Reshaping a minibinder against a bacterial CdiA-CT RNase A domain

A phenylalanine, flanked by a tyrosine and an arginine on neighboring strands, marked one side of the binding site. The target was a bacterial CdiA-CT RNase A domain-containing protein from Arthrobacter, possibly just one domain of it, and the binder had 72 residues.

Target sequence: MGLGPGLQSPMVDLRGTGKMDLRIAAPQGEITARTDVLNALVHDGKDTVDELSYFLTTESKDEYIAAVRAAVTGYGIDRSRVEEWIRGLNDHPTGRHYSALPPGDKTGLEVIYDLRFDYDKKVHVIIVTVSPKP

Starting binder: GETPEERRARLLARAQMERVRNPDEGGAPIPSPEEARRAMERLRRVMRRYVPASSVDPEGGIVVAPIKERQN

This is the structural model for those sequences.
Amino acid sequence: MGLGPGLQSPMVDLRGTGKMDLRIAAPQGEITARTDVLNALVHDGKDTVDELSYFLTTESKDEYIAAVRAAVTGYGIDRSRVEEWIRGLNDHPTGRHYSALPPGDKTGLEVIYDLRFDYDKKVHVIIVTVSPKP
Amino acid sequence: GETPEERRARLLARAQMERVRNPDEGGAPIPSPEEARRAMERLRRVMRRYVPASSVDPEGGIVVAPIKERQN
């Protein structure tokens, strides 16, 4: 990792072990997940975490769609962008459907859902990034 | 705002997550249980200053203190 002094980016990868519970306290409630990959970006001189990133994985397309829709009400991610993406996924049932949605900030933190769905390679991952509002 | 160094660090951290996502496209291999245990221990040590003592999770999960916005 080419990080400068005082910056650390520890990561844990439990794909071979099993998912863990994750709870992130937020100004407006709490962000919770079960995840097997978590990364934190921290700076020694700060009293807060700069960023957390984690995976949400699902076994099926239906579970994936439900997880993306839940982010609208849970994190304030834009409903029209979510439904437009889902429409494209359903209308073109092949290949790779990747999209990073604009951040939601309902919790008082910015939450980014980076959607990674691939029909051919059976990739069902959302890369979630949680960070302070600017 | 964000300094150029902080932006670079954030971009590098996100690239690391990207590599884990897809091992068939040059991503990181799945670590052994011992490697994962060491990584978890390191992450918990780094995060200790942000996790309240009363938030012990007996199932091995992680509770993180609120991420606070930087004073502008």

The binder's first helix lay across the target's strands, near Phe55, Tyr98 and Arg116. Its second helix covered target Pro10, Val12 and Val42, and a short strand paired with the target's backbone around Arg23. Each round edited the best design so far, called the parent, and was judged against it. All structures and outcomes came from computation, and none was measured in an experiment.

1. Glu18Ala+Ala36Val edited both helices. Binder Glu18 had formed a salt bridge with target Arg116 while sitting near the like-charged Asp114, and Ala36 had grazed target Val12, Asp13, Leu14 and Thr17. Computed binding went down sharply, and the complex could not be modelled reliably. Losing the salt bridge or crowding the second helix with a branched side chain might have been responsible.

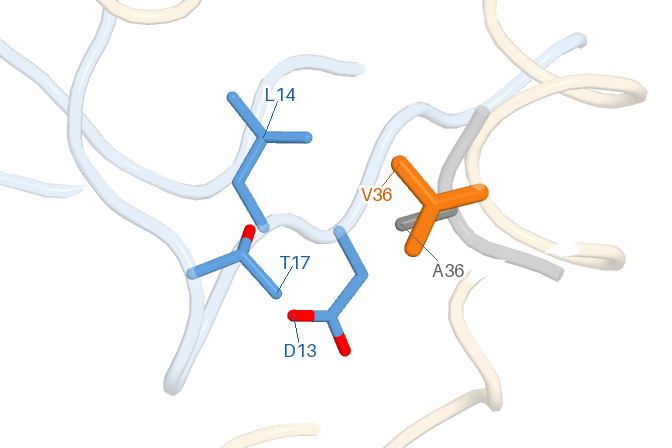
Ala36Val beside target Asp13, Leu14 and Thr17, with the old side chain gray, the new one orange and target residues blue. Here and below, any dashes link polar atoms that lie close in one sampled model; the discussion ignores those that don't recur across predictions.

2. Val20Glu+Tyr50Phe again changed a residue in each helix. Binder Val20 had rested against target Met11, Arg15, Val37 and Phe55, and Tyr50 against Val42, Asp47, Thr48 and Val49. The modelled interaction got much weaker, with no dependable placement of the binder. A carboxylate among largely nonpolar neighbors was the likelier culprit, although the loss of the tyrosine hydroxyl could not be excluded.

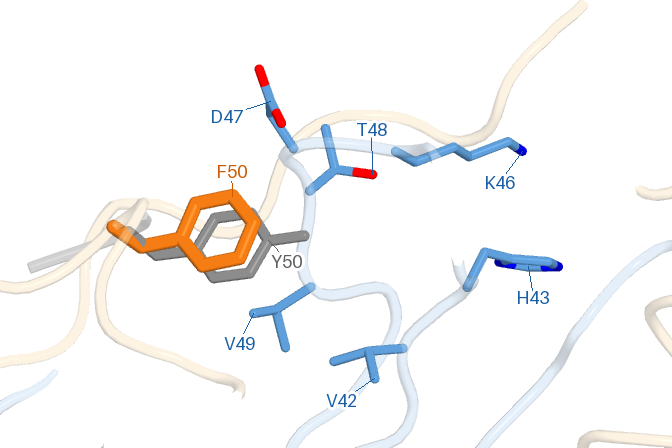
Tyr50Phe with target Val42, Asp47, Thr48 and Val49.

3. Ile62Glu put a charge on the binder's strand, where isoleucine had touched target Met20 and made backbone hydrogen bonds with Asp21 and Arg23. Predicted binding was essentially unchanged, and the parent stayed. Glu62 formed a salt bridge with Arg23, while binder Gly61 and Val63 took up backbone bonds to Asp21. The new polar contacts may have merely offset lost nonpolar packing.

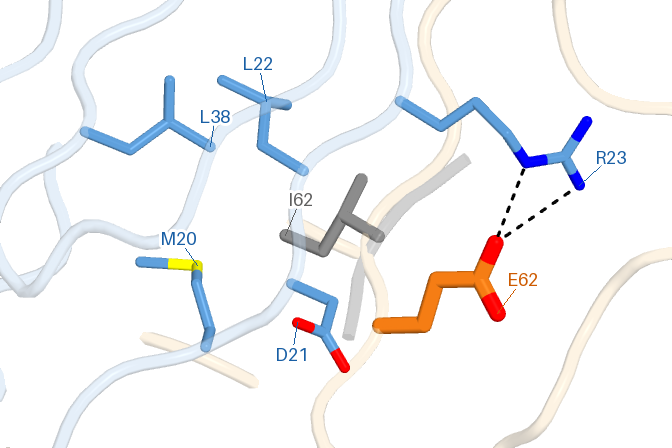
Ile62Glu near target Met20, Asp21 and Arg23.

4. Ile30Thr+Ala36Leu shortened a loop residue that had leaned on target Arg15 and enlarged a second-helix residue that had only brushed the stretch around Asp13. Predicted affinity was far lower, and no trustworthy complex emerged. Both larger residues tried at position 36 had now accompanied a large loss, suggesting limited room, but neither had been tried alone.

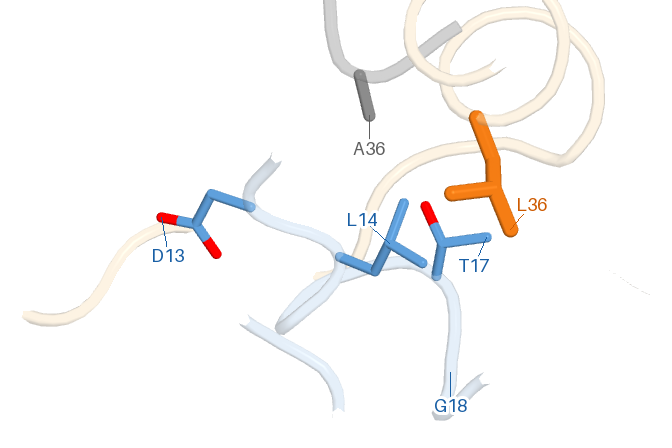
Ala36Leu, laid onto the parent's pose, with target Asp13, Leu14 and Thr17.

5. Pro31Tyr+Tyr50Gln replaced a loop proline lying against target Asp13 and the second-helix tyrosine that covered Val42 and Asp47 through Val49. The pair was predicted to weaken binding greatly, leaving the binder's position uncertain. Proline restrains a loop and tyrosine offers a broad packing face, so either loss could have mattered.

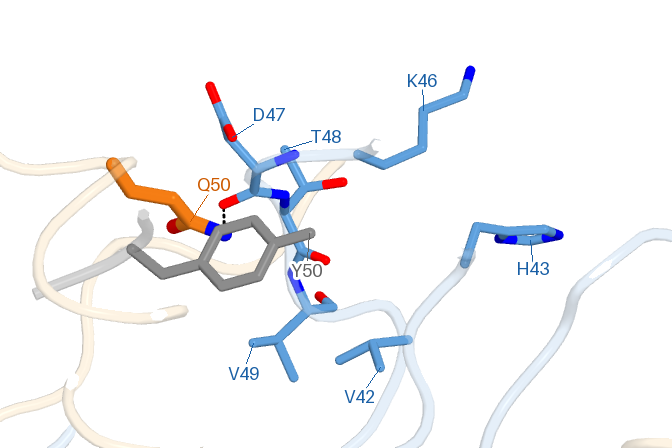
Tyr50Gln beside target Val42, Asp47, Thr48 and Val49.

6. Arg8Lys kept a positive charge on the first helix, where arginine had made only glancing contact with target Gly2. Computed binding held about steady, and the edit was not kept. Lys8 reached target Met1, while binder Glu5 left Leu7, apparently minor adjustments at the rim of the site.

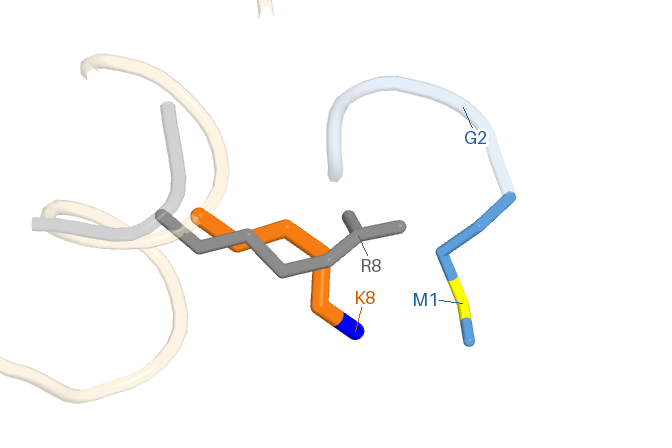
Arg8Lys next to target Met1 and Gly2.

7. Lys68Arg exchanged basic residues in the binder's tail, which at this position had skimmed target Thr48 and Pro132. The modelled interaction stayed much the same, as did the parent. Arginine skimmed the same two residues, so its larger charged group seemed to find nothing new to hold.

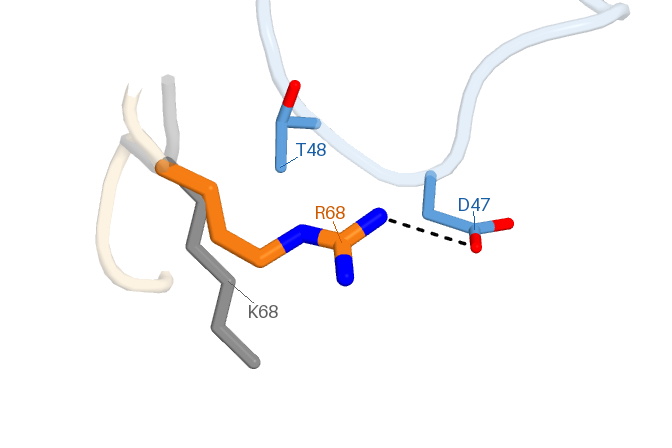
Lys68Arg near target Asp47 and Thr48.

8. Arg8Tyr placed an aromatic ring where the parent's arginine had just reached target Gly2. Predicted affinity hardly moved, and arginine was retained. Tyr8 made the same faint contact. With lysine also tolerated, this position probably contributed little through either charge or shape.

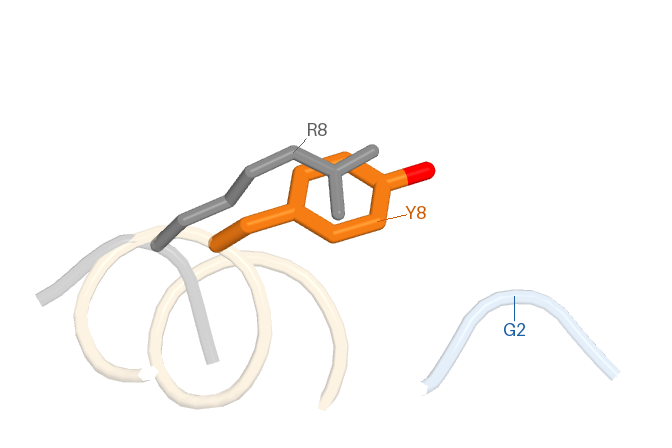
Arg8Tyr beside target Gly2.

9. Glu18Leu+Leu43Pro removed the first helix's salt bridge to target Arg116 and a second-helix leucine nestled against target Pro10, Met11, Val12 and Leu38. Predicted binding was severely reduced, and the model gave no convincing arrangement. Proline lacks the backbone amide hydrogen a helix needs, which alone might have explained the loss. The importance of Glu18 therefore remained unsettled.

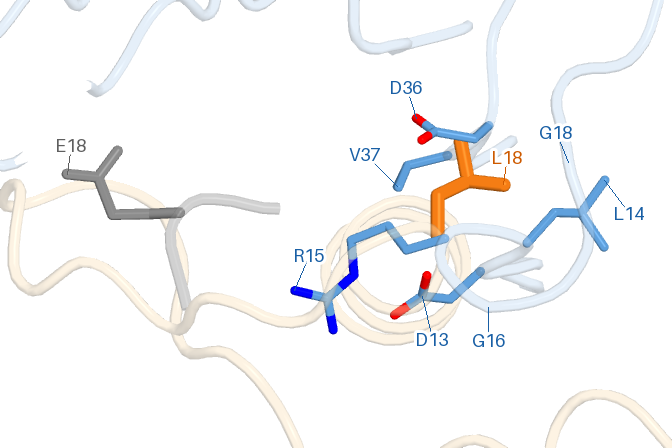
Glu18Leu, laid onto the parent's pose, with target Asp13, Arg15, Asp36 and Val37.

10. Glu5Tyr+Ala13Gln altered the first helix, where Glu5 had lain against target Leu7 and Ala13 had lightly touched Ser9 and Asn39. Computed binding went down, so the pair was dropped. Gln13 gained a hydrogen bond to Asn39, but Tyr5 scarcely reached Leu7, and binder Arg42 left target Pro10. The new bond may not have repaid the cost of fitting a larger polar residue into the interface, though the two edits were not separated.

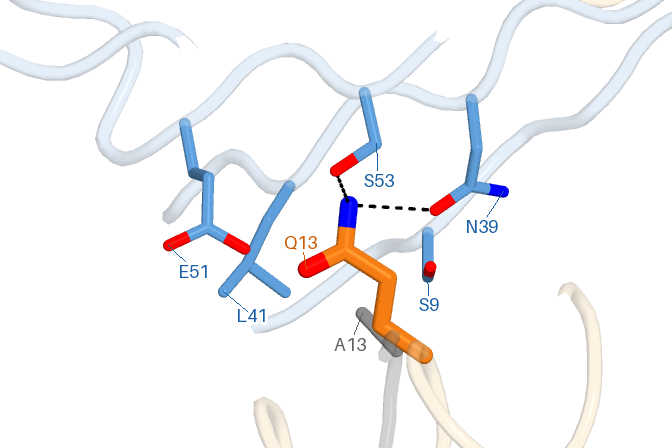
Ala13Gln among target Ser9, Asn39, Leu41 and Ser53.

11. Met17Arg+Ile62Val changed the first-helix methionine spread over target Val37, Asn39, Ser53, Tyr54 and Phe55, and trimmed the strand residue that met Met20, Asp21 and Arg23. The modelled interaction got weaker. Arg17 bonded to Asn39 and Ser53 and formed a salt bridge with Glu51, but no longer packed against Val37, Tyr54 or Phe55. Val62 kept only slight contact. Since position 62 had tolerated glutamate, the loss of methionine's nonpolar cover was the more plausible cause, though unproven.

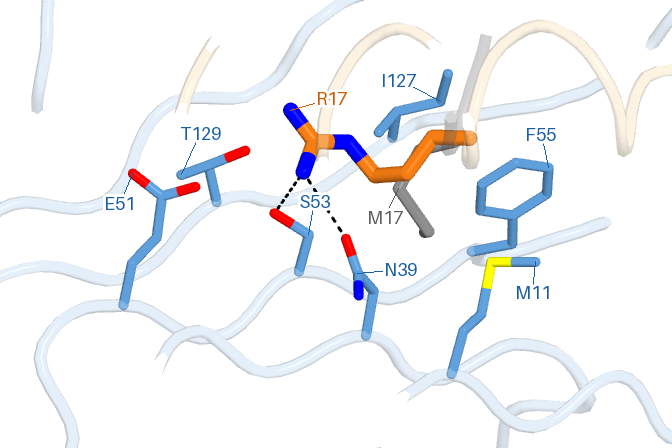
Met17Arg with target Asn39, Glu51, Ser53 and Phe55.

12. Ile30Arg introduced a positive charge into the loop, where isoleucine had rested on target Arg15. Predicted affinity was lower, and the parent stood. Arg30 still touched Arg15 and added Gly16, while binder Glu25 lost its salt bridge to target Arg96. An arginine beside another arginine probably suited this spot less well than a compact nonpolar group, a reading also compatible with the threonine of round 4.

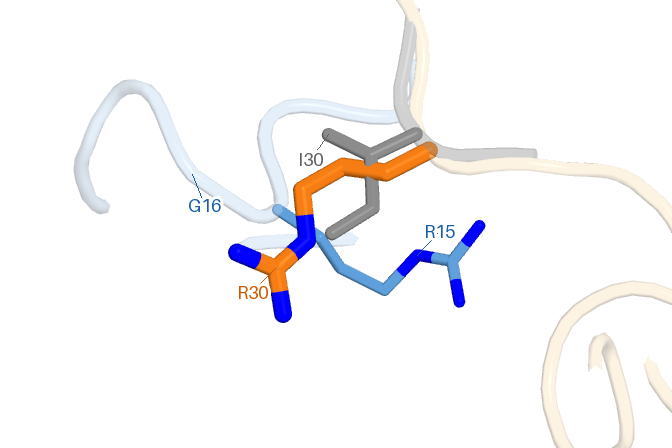
Ile30Arg against target Arg15 and Gly16.

13. Arg21Phe edited the first helix, where arginine had packed against target Phe55, Tyr98 and Arg116, hydrogen bonding to Tyr98 but placing its charge near that of Arg116. Predicted binding was improved, and this design became the parent. Phe21 kept all three neighbors and added target Val123, Val125 and Ile127, while binder Asp24 gained a salt bridge to Lys121. Covering a nonpolar patch and relieving repulsion likely outweighed the lost hydrogen bond.

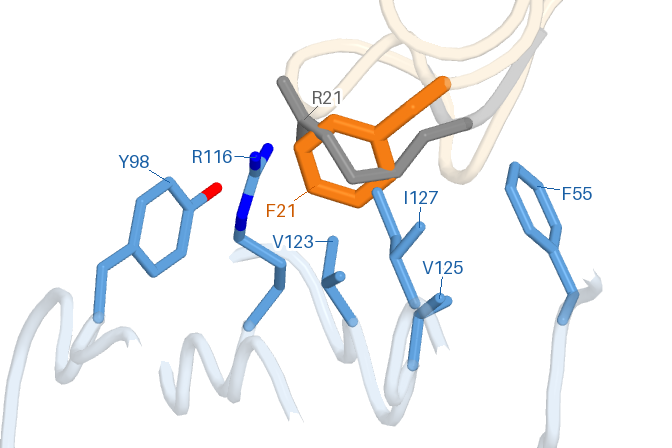
Arg21Phe among target Phe55, Tyr98, Arg116, Val123, Val125 and Ile127.

14. Glu18Asp shortened the first-helix acid that paired with target Arg116 and sat close to Asp114. Computed binding showed no clear change, so glutamate stayed. Asp18 preserved the salt bridge and was no longer near Asp114. Either acid apparently served, consistent with a role for negative charge here, which the paired edits of rounds 1 and 9 had only hinted at.

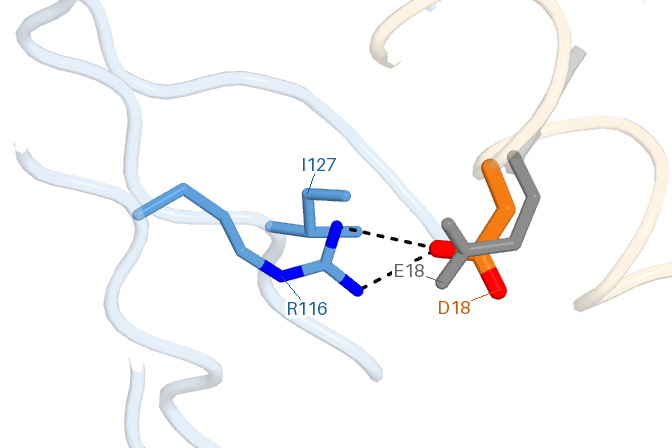
Glu18Asp beside target Arg116 and Ile127.

15. Glu69Asn neutralized a tail residue that had no lasting contact with the target. Predicted affinity was about level, and the edit was left behind. Asn69 hydrogen bonded to the backbone of target Gly108 and Lys133, while binder Arg14 lost its salt bridge to Glu51. Bonds from an exposed tail compete with water and may have been worth little.

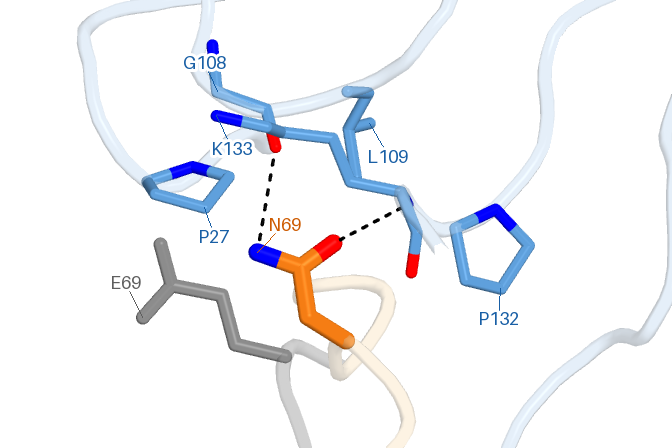
Glu69Asn near target Gly108, Pro132 and Lys133.

16. Arg10Asn+Gly26Leu replaced a first-helix arginine lying against target Glu51 and a loop glycine with no consistent target partner. Together they were predicted to weaken binding, and neither was kept. Asn10 only grazed Leu41 and Glu51, and Leu26 found no partner either. The loss could have come from removing a long, positive side chain near Glu51, or from restricting a loop that needed glycine's flexibility.

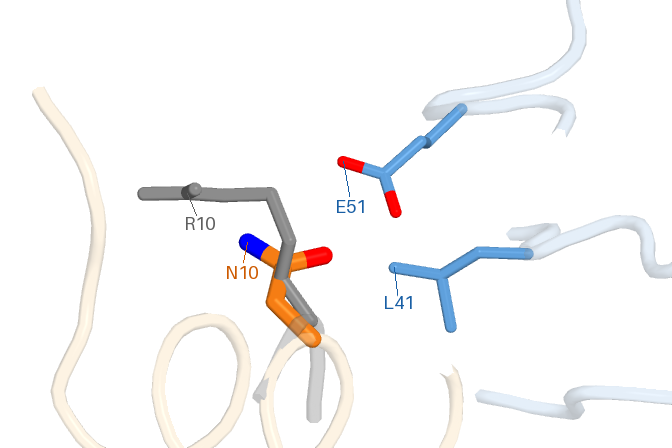
Arg10Asn with target Leu41 and Glu51.

17. Phe21Tyr added a hydroxyl to the binder ring seated among target Phe55, Tyr98, Arg116, Val123, Val125 and Ile127. The modelled interaction was about as strong as before, and phenylalanine remained. Tyr21 kept Phe55 and Val125 but traded the others for Arg15 and Thr57. An uncharged aromatic ring thus seemed to matter more than its exact seating.

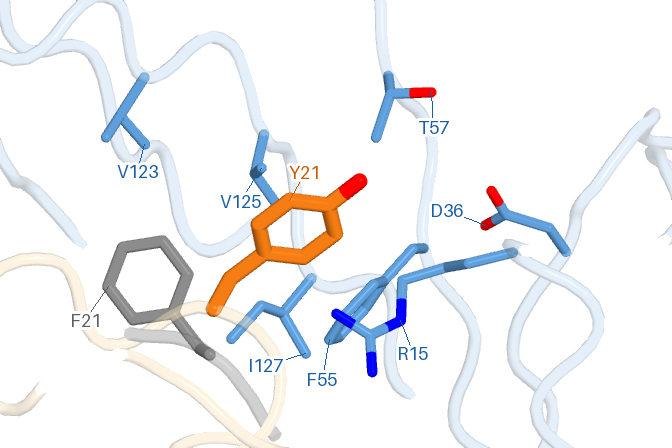
Phe21Tyr among target Arg15, Phe55, Thr57 and Val125.

18. Ala65Phe enlarged a residue just beyond the binder's strand, where alanine had barely reached target Ala25. Predicted binding was effectively unchanged, and the parent was retained. Phe65 settled against target Leu22, Leu38 and Leu52, while binder Tyr50 lost contact with Gln8, His43 and Asp44. Those losses may have cancelled the gain, but the contacts gave no firm explanation.

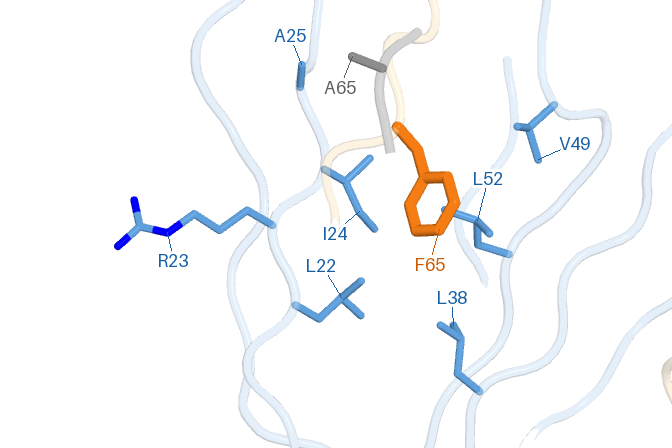
Ala65Phe with target Leu22, Ala25, Leu38 and Leu52.

19. Asn22Asp+Gly61Leu changed a loop residue with no persistent target contact and a strand glycine that had brushed target Asp21. Computed binding went up, and both edits were carried forward. Leu61 made backbone hydrogen bonds with Asp21 and Arg23, while Asp22 still had no steady partner. Binder Arg14 switched its salt bridge from target Glu51 to Asp114. Leucine favors a strand more than glycine does and may have steadied the pairing, although an indirect contribution from Asp22 remained possible.

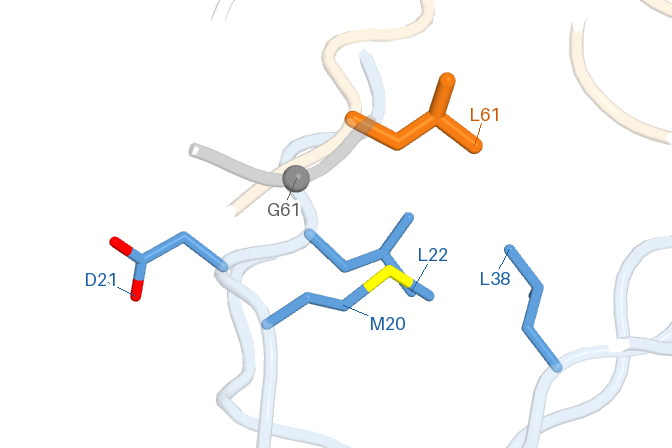
Gly61Leu beside target Met20, Asp21, Leu22 and Leu38.

The best design overall carried Arg21Phe+Asn22Asp+Gly61Leu. Its predicted binding was far stronger than that of the starting design, and its interface was modelled with confidence.

Final binder: GETPEERRARLLARAQMERVFDPDEGGAPIPSPEEARRAMERLRRVMRRYVPASSVDPEGLIVVAPIKERQN

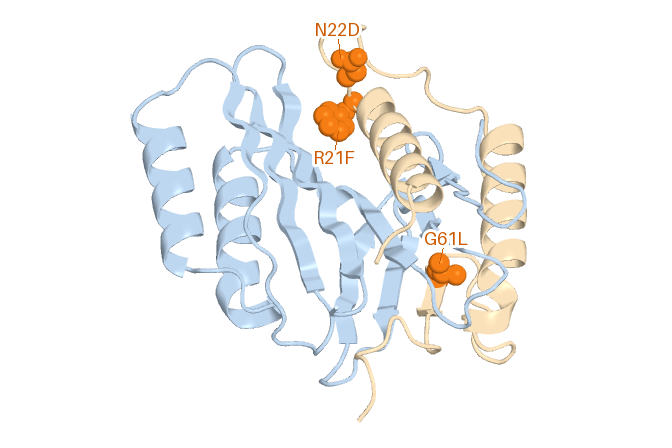
The whole final complex, with the target pale blue, the binder pale orange and side chains that differ from the start as orange spheres.

The predictions favored a nonpolar face on the first helix, laid over target Phe55 and its neighbors. The clearest evidence was for an aromatic residue at binder position 21, with phenylalanine reaching Val123, Val125 and Ile127 and tyrosine doing about as well. Met17 and Val20 completed that face. Around it, an acid at position 18 paired with target Arg116, Arg14 paired with Asp114, and Arg10 lay against Glu51.

The favored design also paired its strand with the target's edge. Binder Leu61 and Val63 made the backbone bonds to Asp21, Arg23 and Ala25 that Ile62 and Val64 had made at the start, a shift of one residue. In the loop, nonpolar Ile30 rested on target Arg15. On the second helix, Met40, Leu43, Val46, Met47 and Tyr50 supplied bulky, mostly nonpolar packing, though none was tested alone.

The predictions argued most directly against arginine at binder positions 21 and 30, each beside a target arginine. On the weaker evidence of paired edits, they also discouraged charge at 17 or 20, enlarging Ala36, proline within the second helix, and giving up the acid at 18 or the tyrosine at 50. Edits at the peripheral positions 8, 68 and 69 made little difference, and new hydrogen bonds or salt bridges did not by themselves ensure higher predicted affinity.